Client: The target is an acyltransferase from the Vibrio harveyi group, with this sequence: MIKILKVFLKSGSSYFYHIWGFTKHFNNIEVPSFSARISPYAEIKKGVYSLGSSLIGRNVSIGMGTYINSGIINNAIIGEFCSVAYDVKIGMTEHVIDGPSTSPVYMRNEFGDAKLADKDNSYCLIGDHTWIGANAVILQGVKIGSHCVIGAGSIVTRDIPDNEVWAGSPAIYIRRKKSDD

The starting minibinder is: SKMEELLDLIAEFGPAAKILAKLYMKNERIKGAGEKVSKEDRDAFNKQLAYVTDILEQFHKGHPEELAEL

Here is the predicted structure of the unmutated complex.
Amino acid sequence: MIKILKVFLKSGSSYFYHIWGFTKHFNNIEVPSFSARISPYAEIKKGVYSLGSSLIGRNVSIGMGTYINSGIINNAIIGEFCSVAYDVKIGMTEHVIDGPSTSPVYMRNEFGDAKLADKDNSYCLIGDHTWIGANAVILQGVKIGSHCVIGAGSIVTRDIPDNEVWAGSPAIYIRRKKSDD
Amino acid sequence: SKMEELLDLIAEFGPAAKILAKLYMKNERIKGAGEKVSKEDRDAFNKQLAYVTDILEQFHKGHPEELAEL
């Protein structure tokens, strides 16, 4: 194969992957946007409202009525009618701290497998009707209940029960949510 | 060959995507005129969307180079 053609096809397949995710999920999203980069392997439930300019990984499920304005979502099950603001980071890959190196390059060079630098994946769970503020970070494996509020800029490192408001870095309990009568 | 199969899928994609775009624009013009898109026109769009999606799936699965999405 000519070197130039091989590079073109590799780069082109990345664009085809993006287009594939867009066309596959098109009818499930109420306000679709080509700016969203959605894995074709993600589970986008019918009636998801919008995904904005977010990056949605292959191990993600998103429920009806939820919107996400932007950010990177990986290894997560997000429920129904959630409000996910701008520039969130949910379920990012983590490295093993206590191994020979956190460097995937080093682990590839020394042991033949870059993935030896990575922790095993653990899903985030986001319950129905939860609001995730802009620039919030939800660490891998965290379980957030339903009807929660996560303040903007928060770093959530622990599970959060239903109906609670948390904020800060690290996020701490602020108060219980009042009934919406 | 694998290369010939890849080039055939690329060649098939272009015309299929053009038809999809035409069907989309037709339905948008109907909605813009204040009318409801007929079942026939919705079905035509959805059939073409599925076809284009299948071409893209075949392209990706036929060429198992890993693409980092994140």

Consultant: All structures and binding outcomes here are computed predictions, not assay measurements.

Client: The first step changes the binder's L to S at position 49 and E to A at position 57. Is that a stronger or weaker binder than the start?

Consultant: A weaker one, by prediction, so the start remains our reference, the best design so far. Binder L49 rests against target T23 and F26, and binder E57 against target W20. The variant has no reliable pose. Shortening both side chains may remove useful packing, but their effects can't be separated.

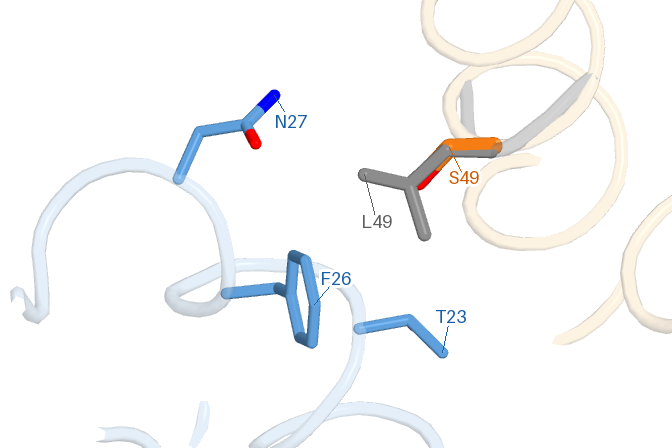
L to S at position 49, overlaid on the earlier pose, with the old side chain gray, the new one orange, and target T23, F26 and N27 blue. Here and below, any dashes link polar atoms that lie close in one sampled model; some don't hold up in repeat predictions, and the text doesn't count them.

Client: How would binding shift with H to F at position 63 and E to I at position 66?

Consultant: It is predicted to strengthen, and both substitutions enter the reference. These positions in the second helix become more hydrophobic, yet neither touches the target steadily before or after, and binder L67 loses contact with target S13. The contacts don't explain the gain, and neither substitution can take sole credit.

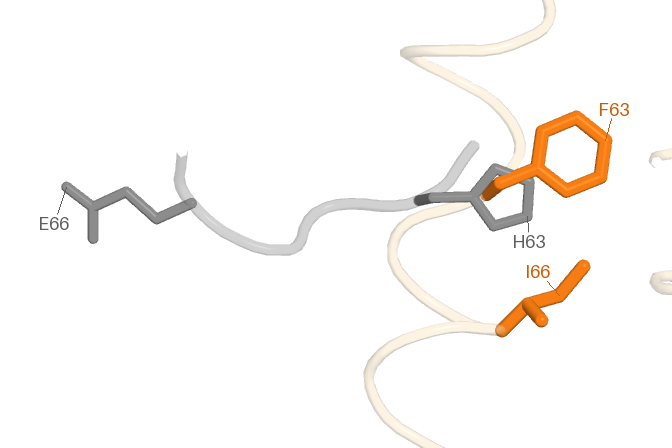
H to F at position 63 and E to I at position 66, with no target residue near enough to draw.

Client: Is F to V at position 13 an upgrade over the reference?

Consultant: No, it's a predicted downgrade, so F stays. From the first helix, binder F13 reaches target F16, whereas valine makes no lasting contact. It is probably too short to bridge the gap.

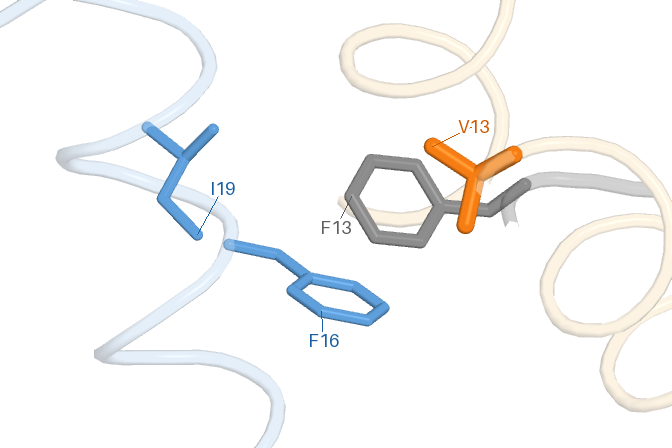
F to V at position 13, with target F16 and I19.

Client: Does E to M at position 57 improve or worsen binding?

Consultant: It worsens predicted binding greatly, and is dropped. Binder E57, in the second helix, lies against target W20; with methionine, no dependable pose emerges. Glutamate may suit this spot by laying its carbons against the ring while its charge faces water.

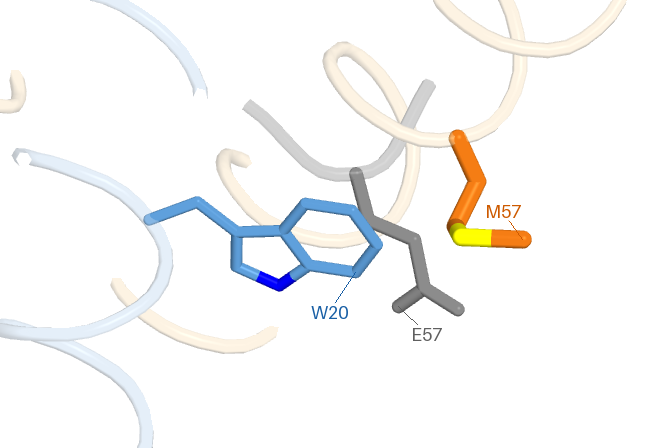
E to M at position 57, with target W20.

Client: For tighter binding, is it worth synthesizing L to F at position 49 with F to Y at position 59?

Consultant: No, it's expected to bind far worse. In the reference, binder L49 meets target T23 and F26, and binder F59 meets target S13 and F16. The variant can't be placed with confidence. A bulky ring at 49 or an added hydroxyl at 59 might fit poorly, and either or both could be responsible.

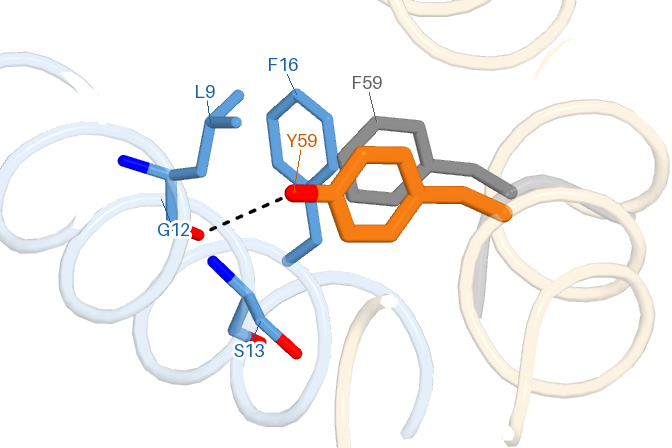
F to Y at position 59, with target L9, G12, S13 and F16.

Client: Which describes L to P at position 6 with K to G at position 61: stronger than the reference, or weaker?

Consultant: Far weaker in the prediction, so neither is kept. Binder L6 has no steady target contact, and binder K61 only grazes target W20 and Y41. The variant's pose is uncertain. Proline interrupts helical hydrogen bonding and glycine loosens the backbone, so the cost may lie in destabilizing the binder's helices.

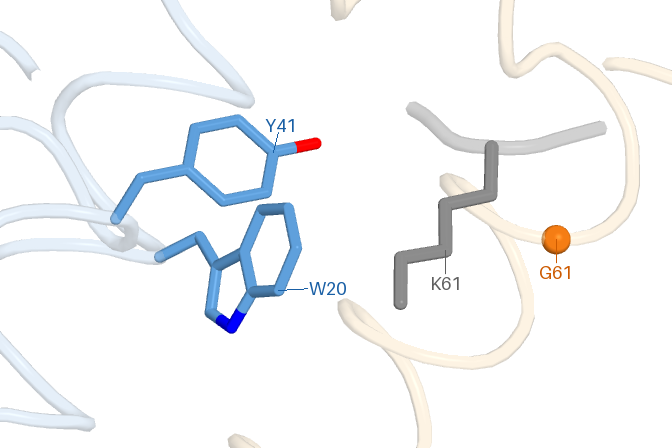
K to G at position 61, with target W20 and Y41.

Client: How would binding shift with A to R at position 68?

Consultant: It would likely weaken sharply, the prediction says, so alanine stays. Binder A68, late in the second helix, has no consistent partner on the target, and the arginine variant yields no trustworthy pose. Contacts leave this loss unexplained.

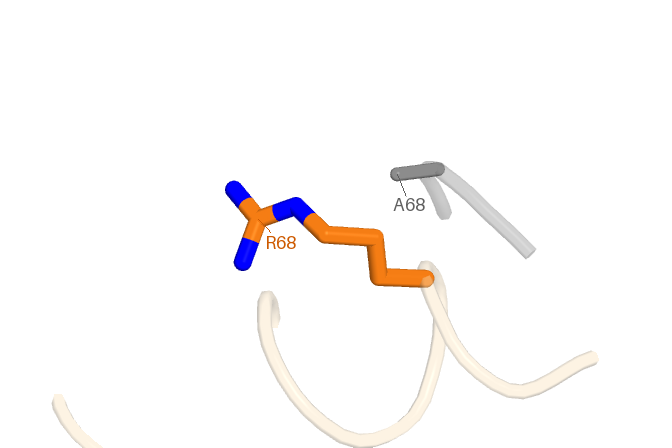
A to R at position 68, with no target residue near enough to draw.

Client: Is F to I at position 59 an upgrade?

Consultant: Yes, a predicted upgrade, and it joins the reference. Binder F59 touches target S13 and F16, while isoleucine keeps only F16. Meanwhile, binder L56 gains target T23, and binder F63 now meets target G12 and F16. The smaller, branched side chain may let its neighbors settle against the target helix.

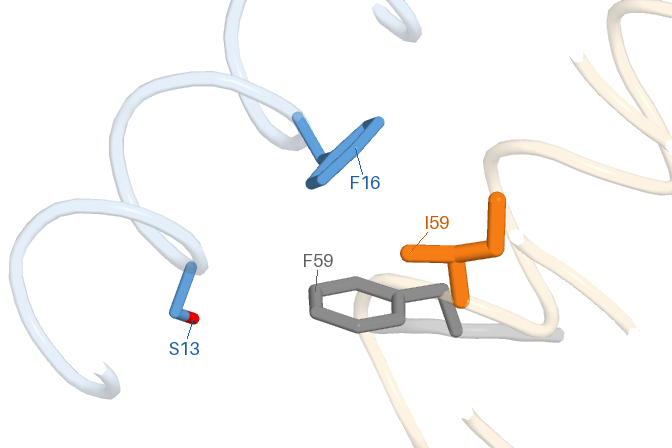
F to I at position 59, with target S13 and F16.

Client: Can you tell me whether Y to L at position 24 improves or worsens binding?

Consultant: Neither; it looks neutral in the prediction, so the reference keeps tyrosine. Binder Y24, in the first helix, leans on target F26, which leucine only brushes. Binder F13 picks up target I19, perhaps offsetting that loss.

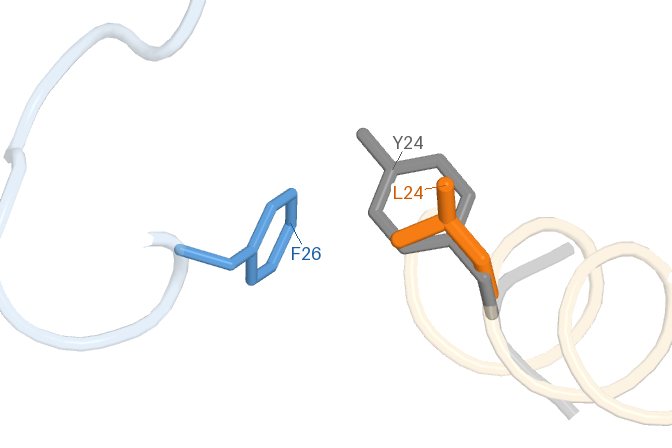
Y to L at position 24, with target F26.

Client: Is I to M at position 59 worth synthesizing for tighter binding?

Consultant: No, its computed binding is far worse. Binder I59 sits against target F16, while the methionine variant has no convincing pose. Since isoleucine also beats phenylalanine here, its compact shape probably matters beyond being hydrophobic.

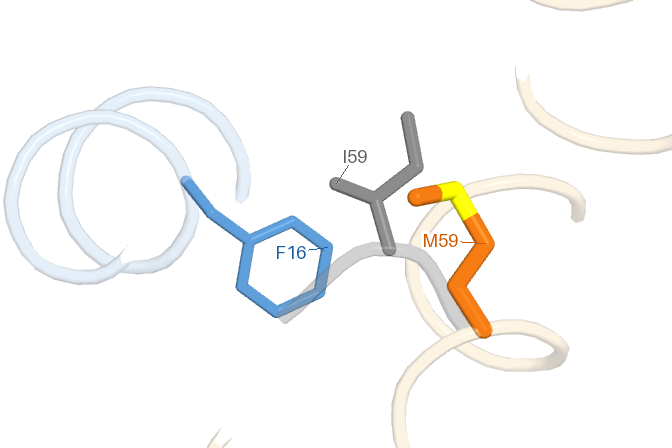
I to M at position 59, with target F16.

Client: Does L to F at position 56 make a stronger or a weaker binder?

Consultant: A much weaker one, as modelled, so leucine stays. Either residue, in the second helix, contacts target F16, I19, W20 and T23. Binder H60 gains hydrogen bonds to target S13 and contact with target F16, but binder I10 and F13 both lose that F16. The larger ring may push the first helix away, outweighing the gains.

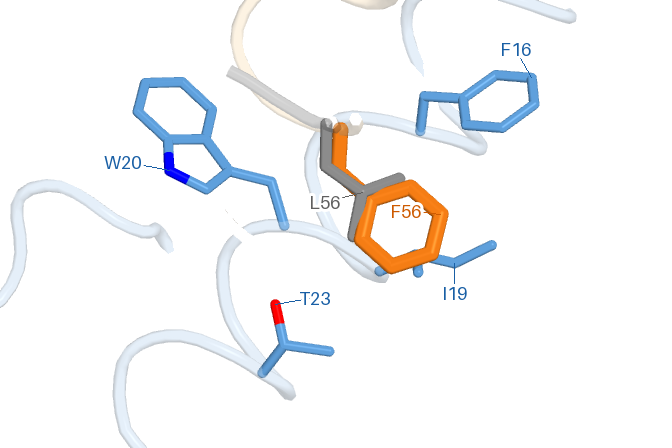
L to F at position 56, with target F16, I19, W20 and T23.

Client: How would binding shift if the next step changes P to D at position 64?

Consultant: It is expected to strengthen greatly, and this becomes the reference. Binder P64 has no stable target contact, whereas aspartate hydrogen-bonds to target S13. Binder H60 also gains hydrogen bonds to that serine's side chain and backbone, and binder I66 reaches target L9, though binder I10 loses target F16. A carboxylate is a good partner for a hydroxyl, and removing proline may also relax the second helix.

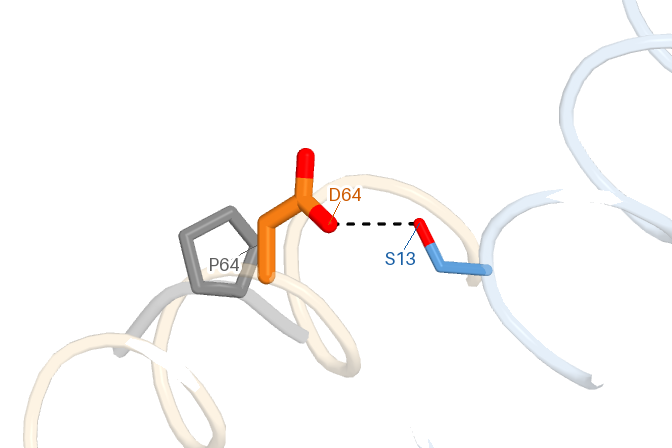
P to D at position 64, with target S13.

Client: Is L to E at position 70 an upgrade?

Consultant: No, a predicted downgrade, and it isn't kept. Binder L70, in the terminal loop, lies against target L5 and K6; glutamate retains only K6. Binder M3 and I10 gain target L9 and F16 respectively, but binder H60 and D64 lose their hydrogen bonds to target S13. Leucine may anchor this end better than a negative charge does, even beside a lysine.

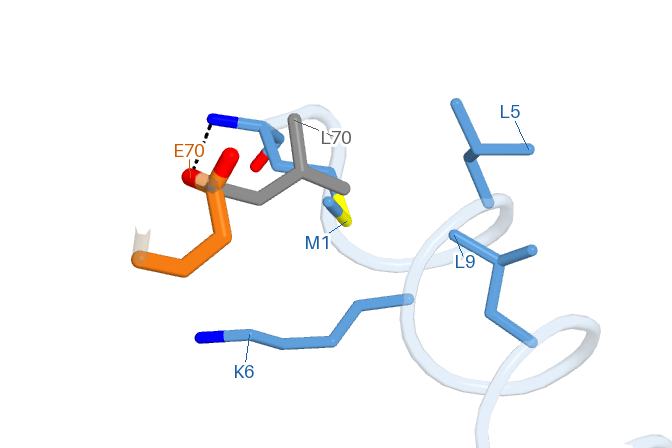
L to E at position 70, with target M1, L5, K6 and L9.

Client: Does L to D at position 56 improve or worsen binding?

Consultant: It worsens computed binding severely, so the reference stands. Aspartate keeps leucine's contacts with target I19 and W20, trades packing for a hydrogen bond at target T23, and loses target F16. That bond probably can't repay the cost of putting a charge in a largely hydrophobic patch.

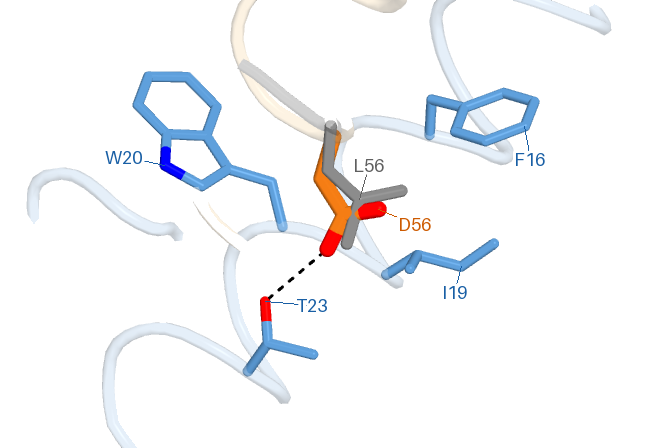
L to D at position 56, with target F16, I19, W20 and T23.

Client: Is L to Q at position 49 worth synthesizing if I want tighter binding?

Consultant: No, it's predicted to bind worse. Leucine's packing against target T23 and F26 gives way to hydrogen bonds with the backbone of target T23 and K24. Binder F45 and V52 gain contact with target N27 and T23 respectively, but binder N46 and T53 lose their hydrogen bonds to those same residues. The new polar contacts seem a poor exchange.

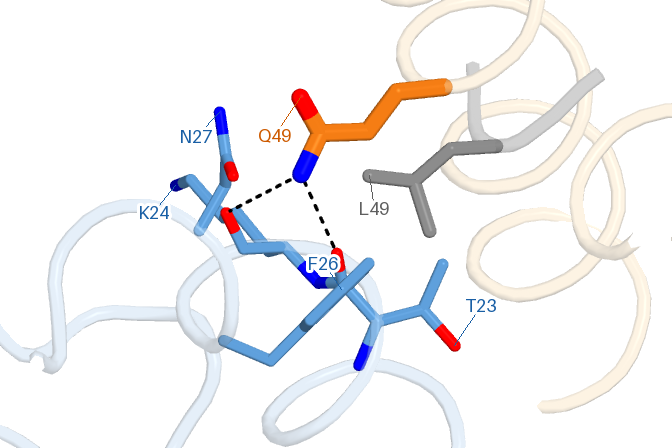
L to Q at position 49, with target T23, K24, F26 and N27.

Client: Which design is best overall?

Consultant: The one carrying F to I at position 59, H to F at position 63, P to D at position 64 and E to I at position 66. Its predicted binding is far better than the start's, and its modelled interface is confident.

Its sequence is: SKMEELLDLIAEFGPAAKILAKLYMKNERIKGAGEKVSKEDRDAFNKQLAYVTDILEQIHKGFDEILAEL

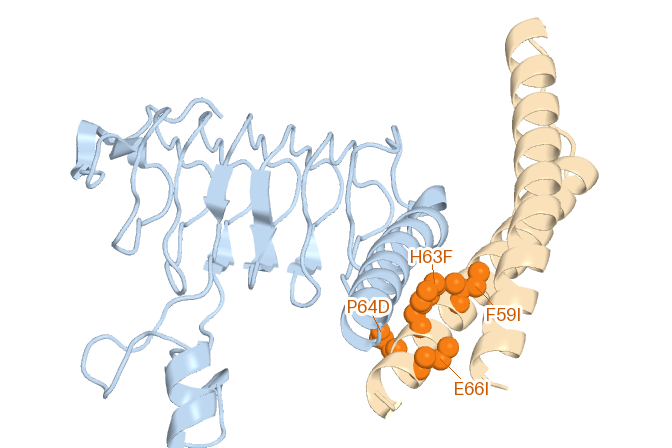
The whole final complex, with the target pale blue, the binder pale orange, and side chains that differ from the start as orange spheres.

Client: What does this target want from a binder?

Consultant: The predictions favor closely fitted hydrophobic side chains along the binder's second helix. Leucine at 56 covers target F16, I19, W20 and T23, leucine at 49 meets target T23 and F26, and isoleucine at 59 meets target F16, supported by binder F13 from the first helix. Binder F63, I66, L67 and L70 extend the packing toward target L5, though F63 and I66 are only assessed together.

They also favor specific polar partners: binder D64 and H60 at target S13, and binder E57 beside target W20. Binder N46 and T53 hydrogen-bond to target N27 and T23, although no step substitutes them or H60.

The predictions disfavor an aromatic ring or negative charge at 56, glutamine at 49, methionine at 57 or 59, valine at 13, arginine at 68 and glutamate at 70. Putting proline or glycine into the helices also looks risky. A new hydrogen bond appears most useful when the hydrophobic packing around it is largely preserved.